# Editing an antibody against an archaeal DUF1805 protein

The target is a DUF1805 domain-containing protein from Archaea, possibly just one domain of it.

Target sequence: MIQIENLSVEGEIYTGIKIDTKPAPIVLITGKKGFLMCGYLNMEAADKTGASAVSISGVNTFDDLLNKDVVKISAKARESGVKEGMKGREALRFL

The site centres on two strands and their connecting loop, from N6 to Y14, with K32 and helical surfaces nearby. The binder is an antibody Fv.

Starting sequences: VH: QVQLVESGGGLVQPGGSLRLSCAASGFTLSDSATSWVRQAPGKGLEWVSAISGSSGRTYYADSVKGRFTISRDNSKNTLYLQMNSLRAEDTAVYYCARTDDRNTDSNAFDVWGQGTLVTVSS VL: QSALTQPASVSGSPGQSITISCTGTSSDIGGYNFVSWYQQHPGKAPKLMIYGVSKRPSGVSNRFSGSKSGNTASLTISGLQAGDEADYYCSSPVGSNAAKVFGTGTKVEIK

This is the structural model for those sequences.
């Protein structure tokens, strides 16, 4: 199953996408210029393409992405102000 | 207790300027989007401008773009609307309103001030 | 950014049900599940009655219900009471940002 939802965060509307892959789903939220994603994100590929991206481990839901700590940060996202230890919702304002 | 209080309305000539303030209490302005919404006498509600939460992105209705500037001072927990090049059609009660976006399924104005009247007249 | 279209007025008798329509486009009502409805009595600030198309804030009577189909949202008020006489506005986001649009407003009259 594929879920596509509009998510309200700090007055902005983002798109959440969840794909029920096994053994864990692919879950991501698109930002204005970048995205946050579950641990399936290949950060080397994100850096090579210049993507503004972060990954968050141990997530199954959009709320997990928003409420858990950023683990990996692309170079572009770091330039924008994203830092380790931010919650996904905090990082999203830079993406 | 969550509250928004507008001030700074008054009588101003066409082409003039005015700055509105909206003081927030009981919540942090930068945690939510806030908007200015106006209502001309005897008319409906018209969204004017918004500033997003902590990102501070600003948005304007076409009718005010280039003339009005929304801003926020987080240290004073206060929202502002700088209105320049005022026209008669800008005459309205101006409300500030908080967007309730505490959950991802909510995006609506849950808190309103009582409004401040701006009259643009010779 | 055209206003959402609402009827200018709707009337009903005490105890009856009425429905107010709110029509937009695929860029607002049709594109998002964030329709909200506001009640405004004369001289007062608007009050949130419905958010998220069909959800009620705490303290709002279950006589108020909301729905949408395509580009049209609806507010239904059942068991009409004198206190329901007010102006009603729908609203929706426009695009993925904090910008909003309001409906033209509907005056509810109790006969």
């Amino acid at each position: 199953m594929i879920q596509i939802e509009n998510l309200s965060v700090e007055g902005e509307i983002y798109t959440g996408i969840k794909i029920d892959t096994k053994p864990a789903p692919i879950v991501l939220i698109t930002g204005k210029k970048g995205f946050l994603m579950c641990g399936y994100l290949n950060m080397e590929a994100a850096d090579k393409t210049g993507a503004s991206a972060v990954s968050i481990s141990g997530v199954n839901t959009f709320d997990d992405l928003l409420n858990k700590d950023v683990v990996k940060i692309s170079a572009k996202a770091r330039e924008s102000g994203v830092k380790e230890g931010m919650k996904g919702r905090e990082a999203l304002r830079f993406l | 207790q969550v509250q928004l209080v507008e001030s700074g309305g008054g009588l101003v000539q066409p082409g003039g300027s005015l700055r509105l303030s909206c003081a927030a209490s009981g919540f942090t302005l930068s945690d939510s989007a806030t908007s200015w919404v106006r209502q001309a006498p005897g008319k409906g509600l018209e969204w004017v401008s918004a500033i997003s939460g902590s990102s501070g992105r600003t948005y304007y209705a076409d009718s005010v773009k280039g003339r009005f500037t929304i801003s926020r001072d987080n240290s004073k927990n206060t929202l502002y609307l700088q209105m320049n090049s005022l026209r008669a059609e800008d005459t309205a009660v101006y409300y500030c309103a908080r967007t309730d976006d505490r959950n991802t399924d909510s995006n609506a104005f849950d808190v309103w001030g009582q409004g401040t009247l701006v009259t643009v007249s010779s | 950014q055209s206003a959402l279209t609402q009827p200018a007025s709707v009337s009903g008798s005490p105890g009856q049900s009425i429905t107010i329509s709110c029509t937009g486009t695929s860029s607002d009502i049709g594109g998002y599940n964030f329709v909200s409805w506001y009640q405004q009595h004369p001289g007062k600030a608007p009050k949130l009655m419905i958010y998220g198309v069909s959800k009620r804030p705490s303290g709002v009577s279950n006589r108020f219900s909301g729905s949408k189909s395509g580009n049209t949202a609806s507010l239904t008020i059942s068991g009409l009471q004198a206190g329901d006489e007010a102006d009603y506005y729908c609203s929706s986001p426009v695009g993925s940002n904090a910008a909003k649009v309001f409906g033209t407003g509907t005056k509810v009259e109790i006969k």

Binder residues carry H: (heavy) or L: (light) and are numbered sequentially along each chain; target residues have no prefix. Nothing here is measured: all structures and effects on binding are a model's predictions. Each step applies script-chosen edits to the baseline, the best design so far.

## Step 1: S to G at H:54

Q: H:S54 hydrogen-bonds to E10 and R93. What does S to G at position H:54 do?

A: It is predicted to improve binding and joins the baseline. Only the backbone bond to E10 remains, so glycine may help by letting the loop bend more comfortably.

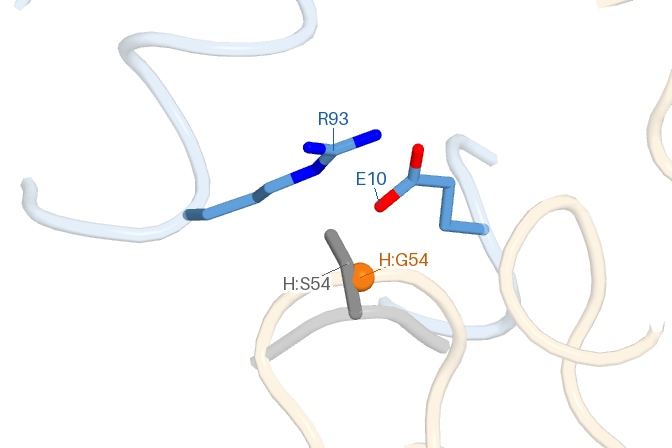
S to G at H:54 near E10 and R93, with the old side chain gray, the new residue orange and the target blue. These views use one predicted model apiece and draw its polar contacts as dashes; the description keeps to bonds found in a majority of the models.

## Step 2: G to A at H:53

Q: H:G53 bonds backbone to backbone with E10. How does G to A at position H:53 fare?

A: The modelled interaction gets weaker, so glycine stays. Alanine touches E10, but both it and H:G54 lose their backbone bonds there, suggesting that even a methyl group displaces the loop.

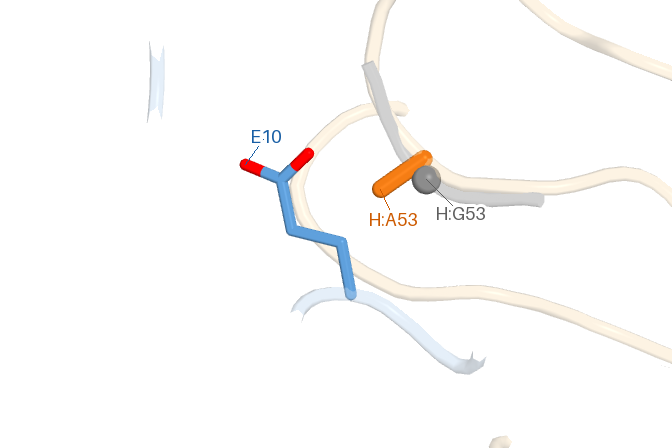
G to A at H:53, beside E10.

## Step 3: Y to R at H:59, R to Y at H:102

Q: H:Y59 hydrogen-bonds to E12, while H:R102 has no lasting contact. What if they trade residue types?

A: The predicted effect is negative, and neither edit is kept. H:R59 bonds to the G11 backbone, H:Y102 stays unengaged, and L:S96 loses hold of I13. Either edit could be responsible.

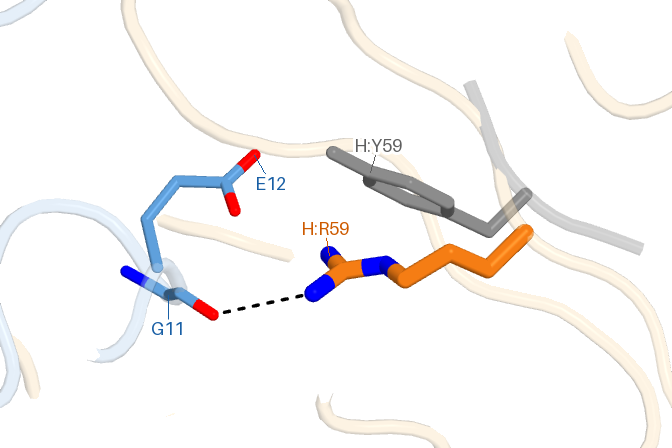
Y to R at H:59, with G11 and E12.

## Step 4: A to E at L:98

Q: L:A98 grazes G11 and E12. What follows from A to E at position L:98?

A: The edit is predicted to impair binding and is dropped. Glutamate forms a salt bridge with K32 and bonds to I13, but sits near negatively charged E12, while L:S96 loses its backbone bonds. Those costs probably outweigh the gains.

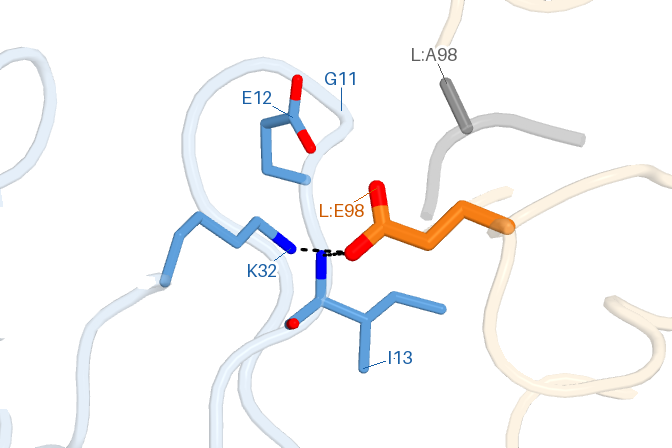
A to E at L:98 near G11, E12, I13 and K32, with the old binder overlaid on the new pose.

## Step 5: Y to E at H:59, D to E at H:101

Q: H:Y59 bonds to E12, and H:D101 rests against E10. What if both become glutamate?

A: Predicted binding is about the same, and the baseline stands. H:E59 disengages, while H:E101 bonds to the backbone of E10 and G11, so loss and gain may cancel.

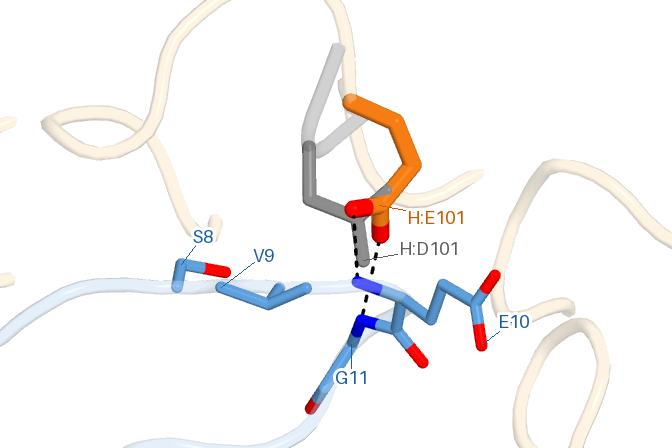
D to E at H:101, alongside S8 through G11.

## Step 6: G to D at H:53

Q: H:G53 pairs with the E10 backbone. What about G to D at position H:53?

A: The modelled interaction gets much weaker, and the edit is discarded. The backbone bonds from H:53 and H:54 vanish, and aspartate likely adds repulsion from E10 to the crowding.

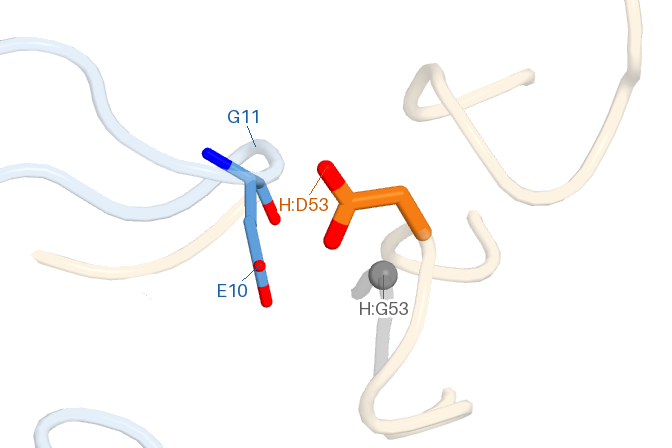
G to D at H:53, near E10 and G11.

## Step 7: G to D at H:53, G to Y at H:54

Q: Both glycines bond to E10 through their backbones. What happens with aspartate at H:53 and tyrosine at H:54?

A: The predicted effect is strongly negative, so both glycines remain. H:Y54 leans on R93, but the E10 bonds are gone and H:D53 again meets a like charge.

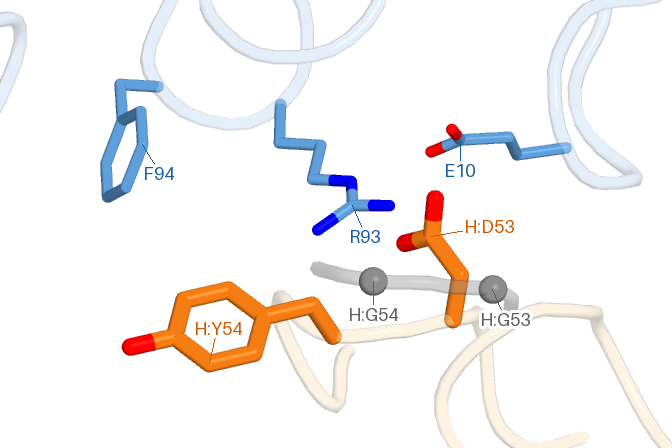
G to D at H:53 and G to Y at H:54, with E10, R93 and F94.

## Step 8: T to Y at H:104, S to N at L:96

Q: H:T104 touches L7 and pairs with the S8 backbone; L:S96 bonds to I13 and K32. How do tyrosine and asparagine, respectively, compare?

A: The modelled interaction gets stronger, and both edits carry forward. H:Y104 extends to F62, D63 and L66, L:N96 retains the backbone bonds, and H:D101 gains bonds to S8 and V9. The ring's coverage of the helix plausibly helps, though neither edit is tested alone.

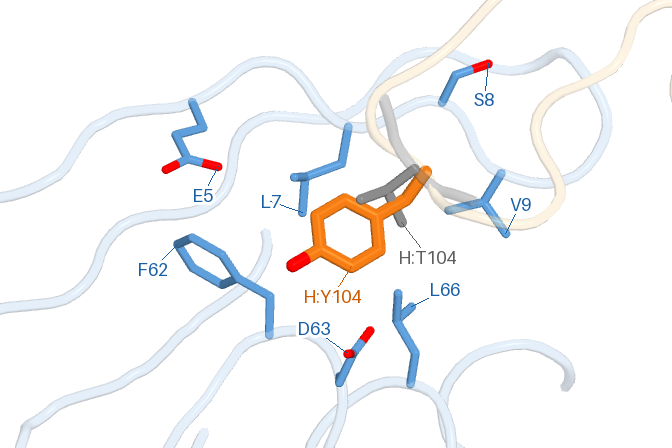
T to Y at H:104, among L7, S8, F62, D63 and L66.

## Step 9: G to F at H:53, D to S at H:101

Q: H:G53 bonds to E10, and H:D101 now bonds along S8 through G11. What do phenylalanine and serine do in their places?

A: They are predicted to impair binding greatly and are dropped. H:F53 touches E10 and R93, and H:S101 touches E10, but the hydrogen bonds at both positions disappear, which is the likely cost.

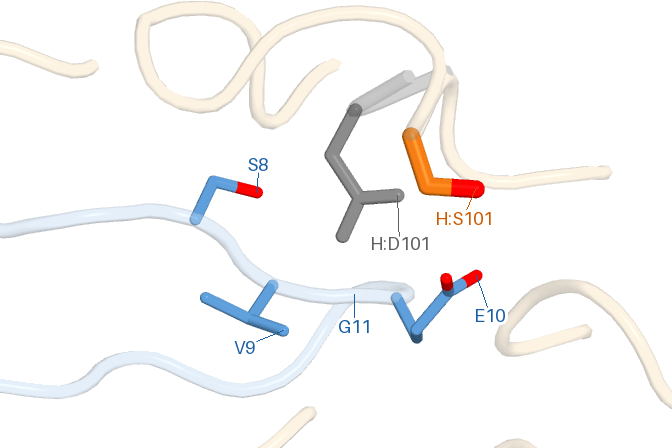
D to S at H:101, alongside S8 through G11.

## Step 10: D to Y at H:105, S to A at H:106

Q: H:D105 has no stable contact, and H:S106 only brushes S8. What if they become tyrosine and alanine?

A: The predicted effect is positive, and both enter the baseline. H:Y105 lies against L7 and hydrogen-bonds to D63, while H:Y104 shifts toward V9 and bonds to N67. H:A106 remains peripheral. Wider aromatic coverage may explain the gain, but the edits are not separated.

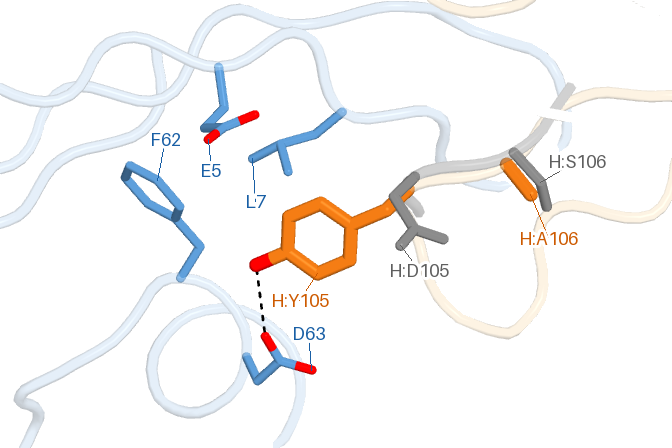
D to Y at H:105 and S to A at H:106, with L7, F62 and D63.

## Step 11: N to R at H:107, D to A at H:110

Q: H:N107 hydrogen-bonds to S8; H:D110 makes no persistent contact. How do arginine at H:107 and alanine at H:110 fare?

A: The modelled interaction gets far weaker, and the baseline holds. Arginine reaches I13 and the G11 backbone, while H:D101 loses bonds to S8 and V9. Removing H:D110 might disturb the loop's shape indirectly.

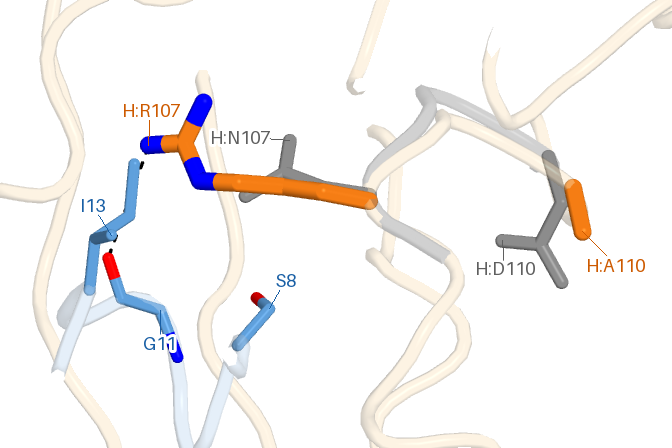
N to R at H:107 and D to A at H:110, with S8, G11 and I13.

## Step 12: N to R at H:107, A to P at L:98

Q: H:N107 bonds to S8, and L:A98 now pairs with the G11 backbone. What if that arginine comes with proline at L:98?

A: The pair is predicted to impair binding and is set aside. Arginine trades its S8 bond for one to G11. Proline, lacking a backbone NH, merely touches G11. The losses may add up.

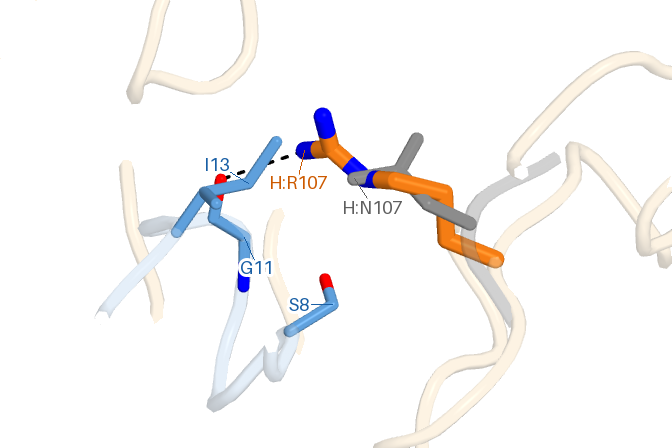
N to R at H:107, near S8, G11 and I13.

## Step 13: Y to T at H:104, N to R at H:107

Q: H:Y104 contacts S8, V9, L66, N67 and R89, and H:N107 bonds to S8. What does restoring threonine at H:104 do alongside arginine at H:107?

A: The predicted effect is sharply negative; neither is retained. Both positions still bond to S8, but threonine misses V9, N67 and R89, probably because it lacks the ring's reach.

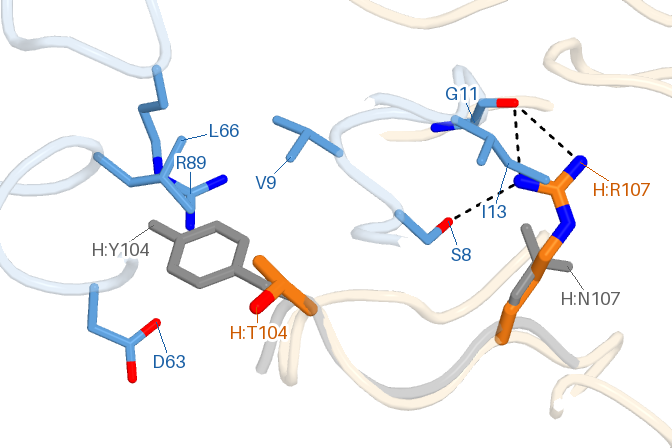
Y to T at H:104 and N to R at H:107, with S8, V9, I13, L66 and R89.

## Step 14: N to R at H:107, K to Q at L:100

Q: H:N107 bonds to S8, whereas L:K100 has no regular target partner. What about arginine and glutamine, respectively?

A: The modelled interaction is essentially unchanged, so the baseline stays. Arginine holds S8 and adds G11 and I13, but H:Y105 loses its D63 bond. This suggests that arginine alone does not explain the preceding setbacks.

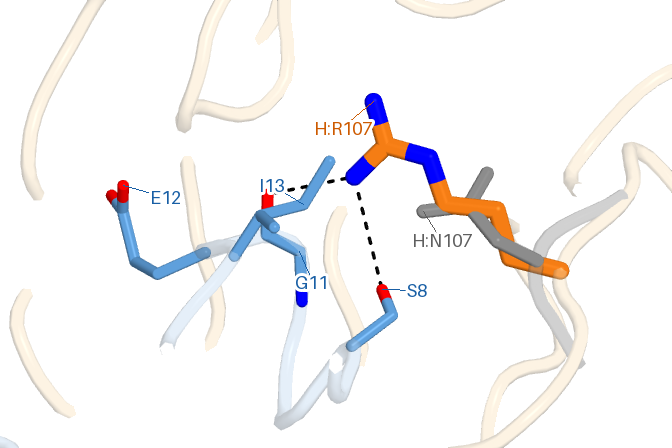
N to R at H:107, with S8, G11, E12 and I13.

## Step 15: D to G at H:31, S to W at H:52

Q: H:D31 skims E10, and H:S52 hydrogen-bonds to E12. What comes of glycine at H:31 with tryptophan at H:52?

A: Together they are predicted to impair binding severely and are rejected. Tryptophan covers G11 and E12, but H:52 and H:Y59 both lose their E12 bonds. Its bulk is a plausible cause, though H:G31 may contribute.

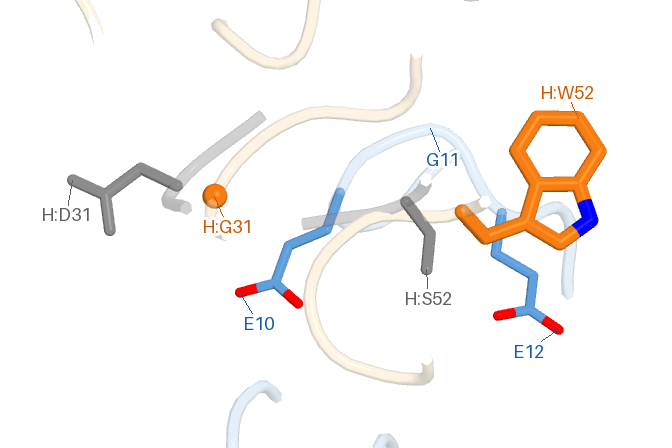
S to W at H:52 and D to G at H:31, around E10, G11 and E12.

## Step 16: A to P at L:98

Q: L:A98 pairs with the G11 backbone. What does A to P at position L:98 do alone?

A: The predicted effect is roughly neutral, and alanine stays. Proline nestles against G11 and E12, perhaps offsetting the lost bond. Step 12's decline therefore seems to depend on the combination.

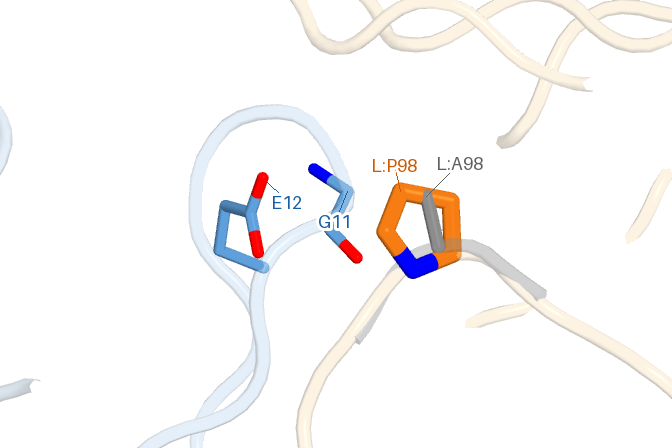
A to P at L:98, beside G11 and E12.

## The resulting design

The best design comes from step 10 and is predicted to bind far better than the start, with a confidently modelled interface. It carries H:G54, H:Y104, H:Y105, H:A106 and L:N96.

Final sequences: VH: QVQLVESGGGLVQPGGSLRLSCAASGFTLSDSATSWVRQAPGKGLEWVSAISGGSGRTYYADSVKGRFTISRDNSKNTLYLQMNSLRAEDTAVYYCARTDDRNYYANAFDVWGQGTLVTVSS VL: QSALTQPASVSGSPGQSITISCTGTSSDIGGYNFVSWYQQHPGKAPKLMIYGVSKRPSGVSNRFSGSKSGNTASLTISGLQAGDEADYYCSSPVGNNAAKVFGTGTKVEIK

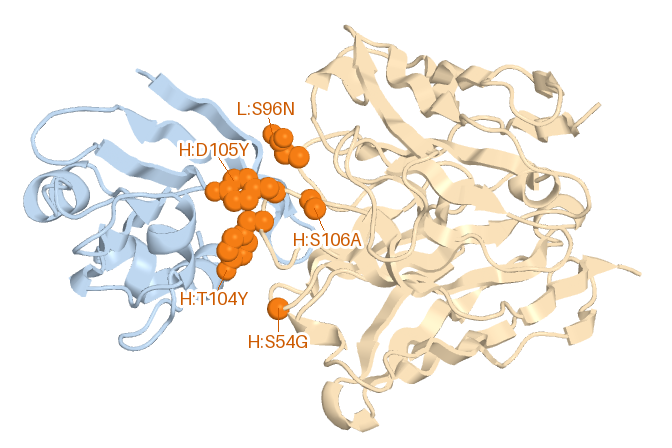
The final complex, with the target pale blue, the binder pale orange and changed side chains as orange spheres.

## What this target wants

The predictions favor a close backbone fit around the target's E10 loop, with glycines at H:53 and H:54. Polar side chains complete it: H:S52 and H:Y59 bond to E12, H:D101 to S8 through G11, and H:N107 to S8.

They also favor tyrosines at H:104 and H:105, spanning from the strand to the helix bearing D63 and N67. The rings of L:Y32, L:F34 and L:P93 cover I13, while the L:N96 backbone holds I13 and K32.

The predictions argue against adding a side chain at H:53 and against acids at H:53 or L:98, where they meet the target's glutamates. Paired edits suggest, less certainly, keeping H:52 small and preserving H:D110. Extra contacts often bring no predicted benefit when they displace existing hydrogen bonds.